Antibody Fv replacements against a Nocardia ANTAR domain-containing protein

The target was an ANTAR domain-containing protein from Nocardia, possibly a single domain of it. The site spanned helical surfaces and an adjoining loop.

Target sequence: MMTSDETQHIARCVGGDRWVVSWLPGRTLSGQQAVTAMTIAATVSRTEPTEAEWSMLDNMALELGLTAREAVGMVTSEDRDIRQTPRPRRRTLE

Starting Fv: VH: QITLKESGPTLVKPTQTLTLTCTFSGFSLSTPGVIVSWIRQPPGKALEWLALIDWDDRKENNPSLKSRLTVTKDTSKNQVVLTMTNMDPVDTATYYCAREFNKNSLQYWGQGTLVTVSS VL: DIQMTQSPSSLSTSVGDRVTITCRASQGIDDYLAWYQQKPGKAPKLLIYEASYLQSGVASRFSGSGSGTDFTFTISSLQPEDVATYFCQQDYGETLTFGQGTKLEIK

The predicted pose of the binder on its target:
Amino acid sequence: MMTSDETQHIARCVGGDRWVVSWLPGRTLSGQQAVTAMTIAATVSRTEPTEAEWSMLDNMALELGLTAREAVGMVTSEDRDIRQTPRPRRRTLE
Amino acid sequence: QITLKESGPTLVKPTQTLTLTCTFSGFSLSTPGVIVSWIRQPPGKALEWLALIDWDDRKENNPSLKSRLTVTKDTSKNQVVLTMTNMDPVDTATYYCAREFNKNSLQYWGQGTLVTVSS
Amino acid sequence: DIQMTQSPSSLSTSVGDRVTITCRASQGIDDYLAWYQQKPGKAPKLLIYEASYLQSGVASRFSGSGSGTDFTFTISSLQPEDVATYFCQQDYGETLTFGQGTKLEIK
């Protein structure tokens, strides 16, 4: 399982090099894609992306078959849908 | 650079409907994560959040006022519009629009506009 | 509805002094708290978000701490330009609420 202090999204291994990520329901990803998906989520959860970060997000999202706008929209929408107040889960998960 | 500016009438009569427009530049409301809020401040008093609208056209209103409030956006004009019905002298305040990304607090504010509701 | 209560309501102190302002939430709000500075005739300026993170471009003498219900805002060494009213704000719930403010003056 992959987690980050910067986001409450998680990646879970479902066998071999097959992963699922909380903001991409219904998709099975490679380990590399799961790392990329978690990096995207971490990038947008704490602060608004800079212009340079938007360009970097384009490259990362392409690995997932997405644009940066689609990826950021999915991350922020999933956070909001889960909680109605899509704040990062920075507190200890107990 | 990101800027926001409130416009609309500065004087309304009791029972009238107030319509305020927030015109902004340096960002698009279609940008994922962007949220615009309306906040007011009566003279010498605390700030009161009124309503928000986000990039995905989701809306939230202050529940104490929500039957009176409507918020809409026009992304092509870079505008957010607040409508508040049945104005009363207690609604006299400076009205602000403000922007945040993904609920990371209100980093950008307009200069505010004073709306006076004469009794 | 989550109420935010600030203390003190006003404060008068000297340049170079340490300033402490507290904010209490009527229920647990985790770390979903911001601090704003407002000078007369101006819009609020964000200083601190998520209880303790310094906003970009904000002087390092400003800091925040706390979680749950009790939060503290500190100016380590008061400067003349820090004369303002300071507000806390929660966004834990679906609504946003602000403290009533603390007016800071220099003696």

Every structure and effect on binding described here was computed, not measured. Binder residues carry VH or VL and are numbered sequentially along each chain, not by an antibody scheme; unprefixed residues belong to the target.

In the starting model, CDR-H3 and CDR-L2 met the S45–P49 loop, while CDR-H1 and CDR-H2 met helical residues from R69 to D81. Each mutant was built on and compared with the template, the best design up to that point.

1. VH F101Y added a hydroxyl to a CDR-H3 ring that lay against V44, T47, E48 and P49. For this variant, the predicted strength of binding shrank. No reliable pose emerged to show why, though burying a hydroxyl without a partner can be costly.

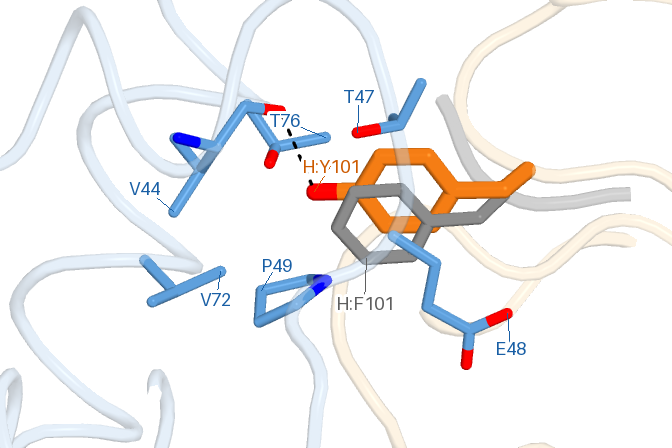
VH F101Y beside V44, T47, E48, P49, V72 and T76, with the old side chain gray, the new one orange and target residues blue. Only one of the repeated predictions is pictured each time, with dashes for its possible hydrogen bonds; a bond that most other predictions lack is treated as absent in the text.

2. VH F101L exchanged the same ring, with its contacts to V44 and the loop, for a smaller aliphatic group. It yielded a binder predicted to grip far less firmly than the template. Its placement was uncertain, but leucine may have covered this patch less well than a broad ring.

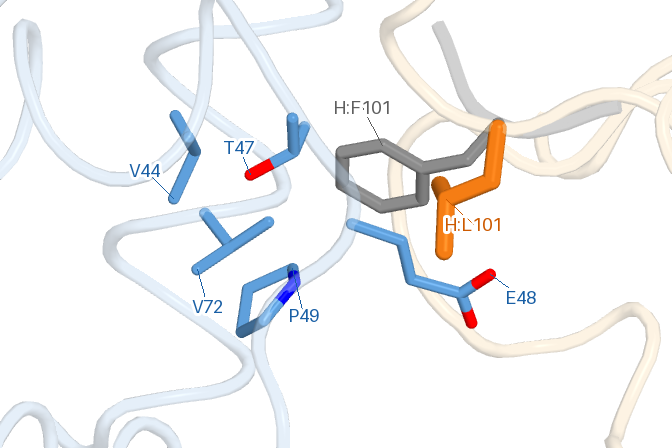
VH F101L laid onto the template's pose, near V44, T47, E48, P49 and V72.

3. VH D56Q, VH N102Q and VL E50Y came together. VH D56 in CDR-H2 had no lasting contact, VH N102 in CDR-H3 touched T76, and VL E50 in CDR-L2 formed a salt bridge with R46. With these applied, contact with the target was expected to weaken greatly. No dependable pose resulted; removing the charge opposite R46 was one plausible cause, untested alone.

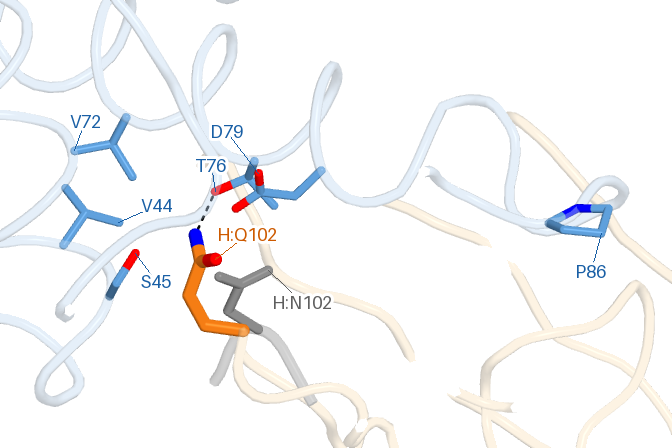
VH N102Q with V44, S45, V72, T76, D79 and P86.

4. VH N104S accompanied VL D91Y and VL Y92F in CDR-L3. VH N104 had hydrogen-bonded to the S45 and R46 backbone, VL D91 had no regular partner, and VL Y92 grazed T85. For this variant, predicted binding strength stayed about the same, and the template was kept. VH S104 only brushed R46, but VL Y91 made a backbone hydrogen bond with R83, and VL F92 lay along R83–P86. These and other gains may have offset the lost bonds.

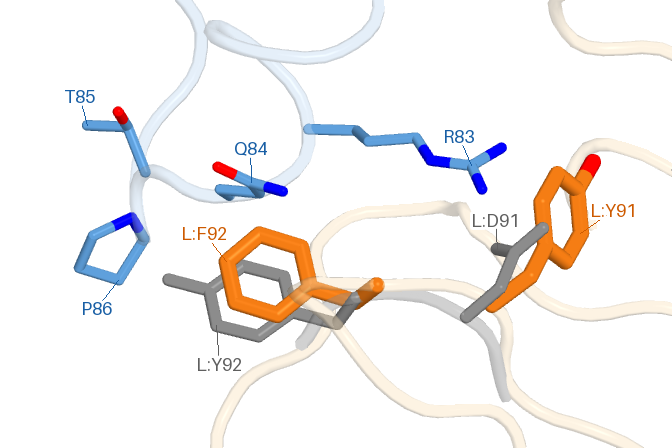
VL Y92F and VL D91Y near R83–P86, with the old binder laid onto the new pose.

5. VH R58E reversed a CDR-H2 charge that paired with D81 while resting against the like-charged R80. The resulting binder was predicted to hold the target less firmly than the template. Its pose was unresolved, but the pairing with D81 probably mattered more than any repulsion from R80.

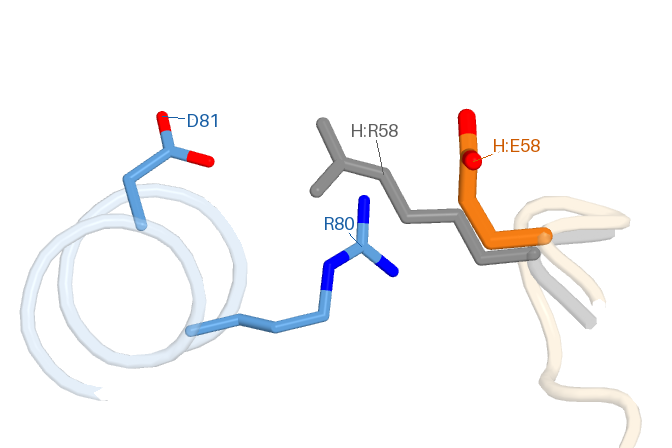
VH R58E beside R80 and D81.

6. VH F101Y, VH N104R and VH S105R all fell in CDR-H3. VH F101 had covered V44 and T47–P49, VH N104 had bonded to the loop backbone, and VH S105 had no consistent contact. With these applied, binding was expected to strengthen greatly, and the mutant became the template. The pose shifted: VH Y101 kept the ring's contacts, reached V72 and T76, and hydrogen-bonded to the V44 backbone. VH R104 formed a salt bridge with D79, despite nearby R83, and bonded to the S45 backbone, while VH R105 bonded to that of R46. Elsewhere, VH P32 gained contact with W54, and VH I35 with R80. Since the tyrosine alone had fared worse, any benefit from it probably depended on its new neighbors.

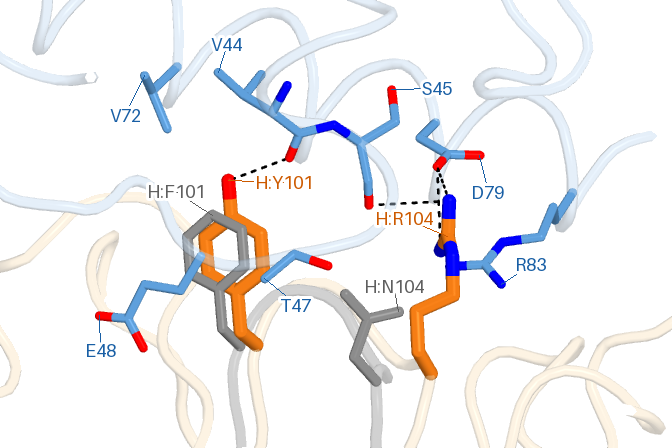
VH F101Y and VH N104R with V44, S45, T47, E48, V72, D79 and R83.

7. VH R104N restored asparagine where arginine had engaged D79 and the S45 backbone. For this variant, computed binding strength fell. VH N104 only skimmed R46, and VH I35 lost R80. This single reversion showed that the arginine contributed, probably through its salt bridge.

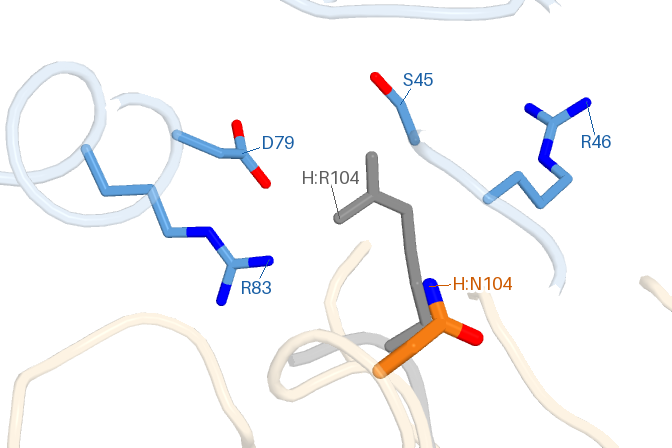
VH R104N among S45, R46, D79 and R83.

8. VH K103R in CDR-H3 joined VL Y32D in CDR-L1 and VL D91Y. VH K103 had touched R80, VL Y32 had lain against Q8 and R83, and both VH K103 and VL D91 had backbone hydrogen bonds with R83. The combination yielded a looser predicted grip than the template's. VH R103 met R46 and the like-charged R83, the new VL residues scarcely reached R83, and VH R104 lost its bridge to D79. Crowded positive charge or the missing VL Y32 ring may have been responsible.

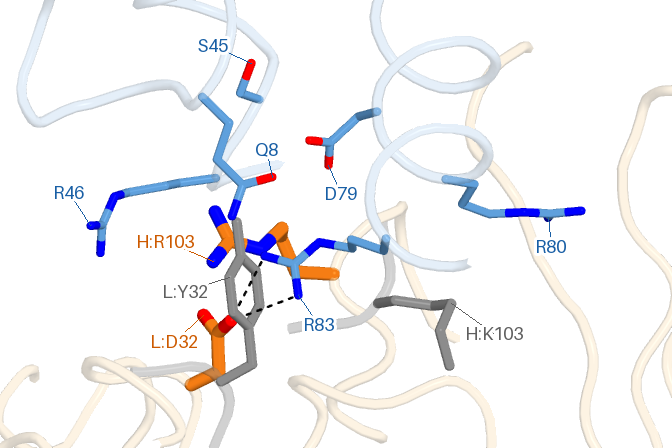
VH K103R and VL Y32D with Q8, R46, D79, R80 and R83.

9. VH V34T in CDR-H1 came with VL Y92N and VL G93I. VL Y92 had rested on R83, while VH V34 and VL G93 merely brushed E48 and Q84, respectively. With these applied, contact was expected to weaken sharply. VH T34 found no stable partner, the new VL residues made only glancing contacts, and VH P32 and VH Y101 lost W54 and V72, respectively. Removing the ring beside R83 was a plausible contributor, since phenylalanine had been tolerated there in mutant 4, on the earlier template.

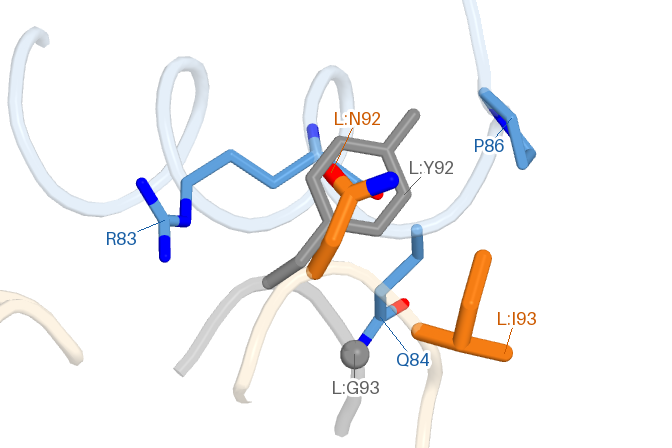
VL Y92N and VL G93I near R83, Q84 and P86.

10. VH Y101R replaced the ring that bonded to the V44 backbone and spanned T47–P49, V72 and T76. For this variant, predicted binding strength dropped steeply. No trustworthy pose was found; a flexible, charged chain presumably suited this partly nonpolar patch poorly, even with E48 nearby.

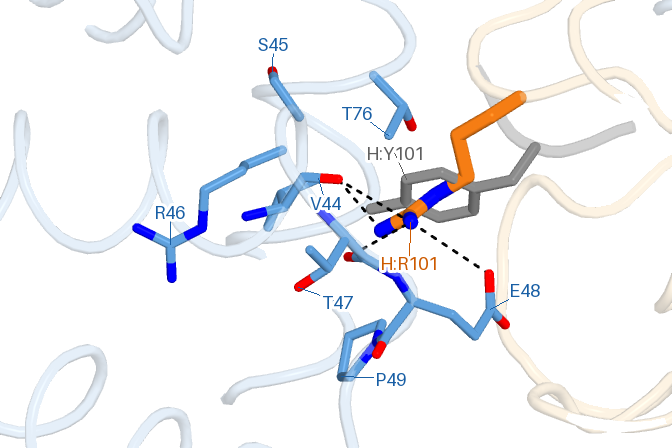
VH Y101R with V44–P49 and T76.

11. VH Y101W, VH K103R and VL G93S altered, respectively, the ring between the loop and V72, the lysine contacting R80 and R83, and the glycine grazing Q84. They yielded a binder modelled to grip less firmly than the template. VH W101 bonded to the V44 and T47 backbone but no longer nestled against V44 or T76. VH R103 kept the backbone bond with R83 but left R80, and VL S93 had no lasting contact. A poorer fit of the larger CDR-H3 side chains may have outweighed the added hydrogen bonding.

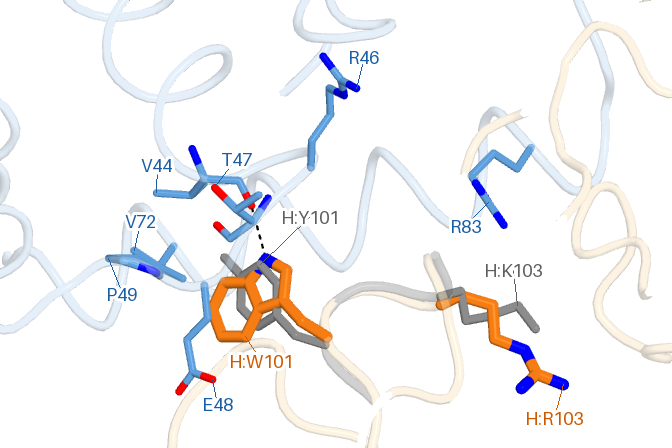
VH Y101W and VH K103R with V44, R46–P49, V72 and R83.

12. VH R99G, VH Y101F and VL E94D removed a CDR-H3 salt bridge to E48, deleted the hydroxyl near V44, and shortened a CDR-L3 side chain touching Q84. With these applied, binding was expected to weaken greatly. The pose was uncertain. Losing the E48 pairing, along with glycine's flexibility, offered a likely reason, though the other replacements could have contributed.

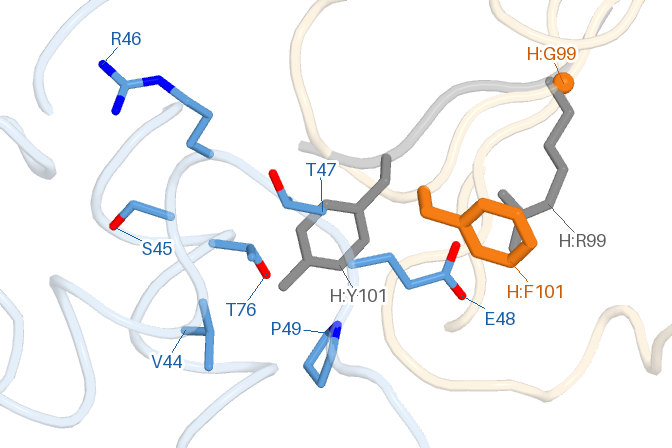
VH Y101F and VH R99G laid onto the template's pose, near V44–P49 and T76.

13. VL G93S, this time alone, replaced the CDR-L3 glycine that grazed Q84. For this variant, predicted binding strength grew, and it became the template. The serine made no steady contact itself, but VL E94 gained a salt bridge with R80, while VH N102 lost a backbone bond with R83. Serine may have acted indirectly by restricting the loop's shape. The setback in mutant 11 therefore probably arose from its VH replacements.

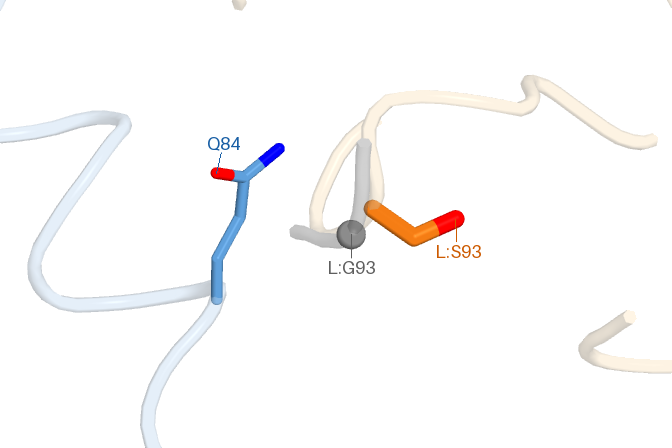
VL G93S beside Q84.

14. VH I35G in CDR-H1 came with VH Y101W and VH R105E. VH I35 had leaned on R80, VH Y101 had filled the patch around V44, and VH R105 had bonded to the R46 backbone. The result was a binder predicted to grip far less firmly than the template. Without a reliable pose the cause stayed open; a cavity beside R80, the bulkier ring and the reversed charge were all candidates.

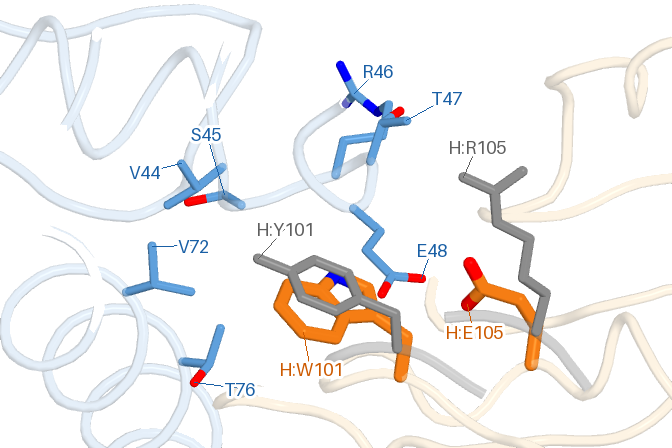
VH Y101W and VH R105E laid onto the template's pose, near V44–E48, V72 and T76.

15. VH R104Y replaced the arginine paired with D79 and close to R83. With it applied, contact was expected to weaken greatly. VH Y104 lay against S45, R46 and R83 and hydrogen-bonded to D79, but VH I35 lost R80, VH R58 its bridge to D81, and VL Y92 its hold on R83. As with asparagine, a neutral side chain apparently could not stand in for the charge pair.

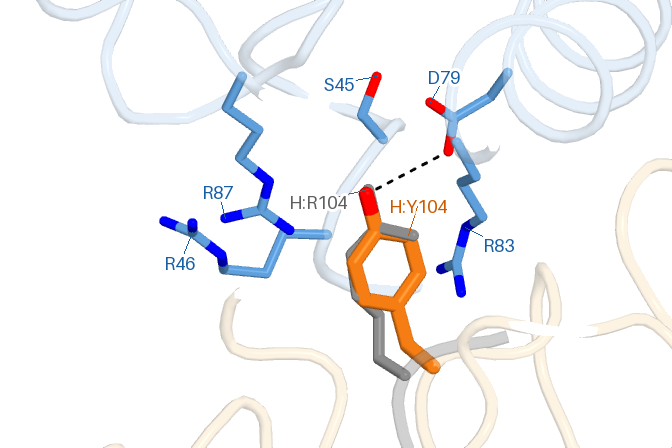
VH R104Y with S45, R46, D79, R83 and R87.

The best design was mutant 13, carrying VH F101Y, VH N104R, VH S105R and VL G93S. It was predicted to bind far better than the starting Fv, with a confidently modelled interface.

Final Fv: VH: QITLKESGPTLVKPTQTLTLTCTFSGFSLSTPGVIVSWIRQPPGKALEWLALIDWDDRKENNPSLKSRLTVTKDTSKNQVVLTMTNMDPVDTATYYCAREYNKRRLQYWGQGTLVTVSS VL: DIQMTQSPSSLSTSVGDRVTITCRASQGIDDYLAWYQQKPGKAPKLLIYEASYLQSGVASRFSGSGSGTDFTFTISSLQPEDVATYFCQQDYSETLTFGQGTKLEIK

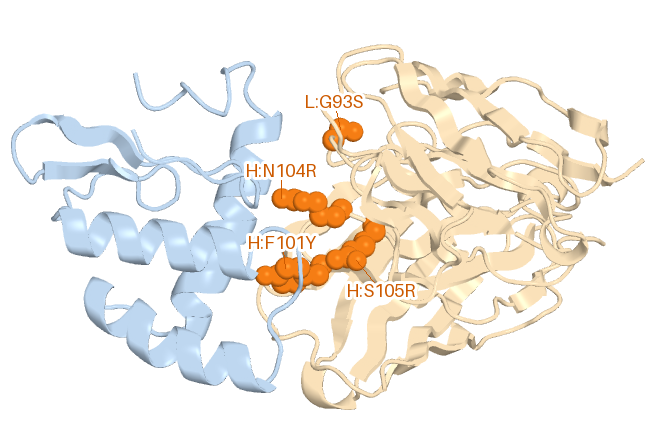
The whole final complex, with the target pale blue, the binder pale orange and side chains that differ from the start as orange spheres.

The predictions favored an aromatic ring at VH 101, between the target's loop and helix, surrounded by charge pairs. Tyrosine served best there, but only in the company of VH R104, facing D79, and VH R105, reaching the R46 backbone. The favored design also set VH R99 against E48 and VH R58 against D81, and answered target arginines with acids: VL E50 at R46, and VH D54 and VL E94 at R80. Rings at VL 32 and VL 92 lay against R83, and serine was preferred to glycine at VL 93.

The predictions disfavored leucine or arginine at VH 101, asparagine or tyrosine in place of VH R104, and an acid at VH 58. Tryptophan at VH 101, arginine at VH 103, glycine at VH 35 or VH 99, and loss of the VL rings also looked best avoided, though these appeared only in combinations.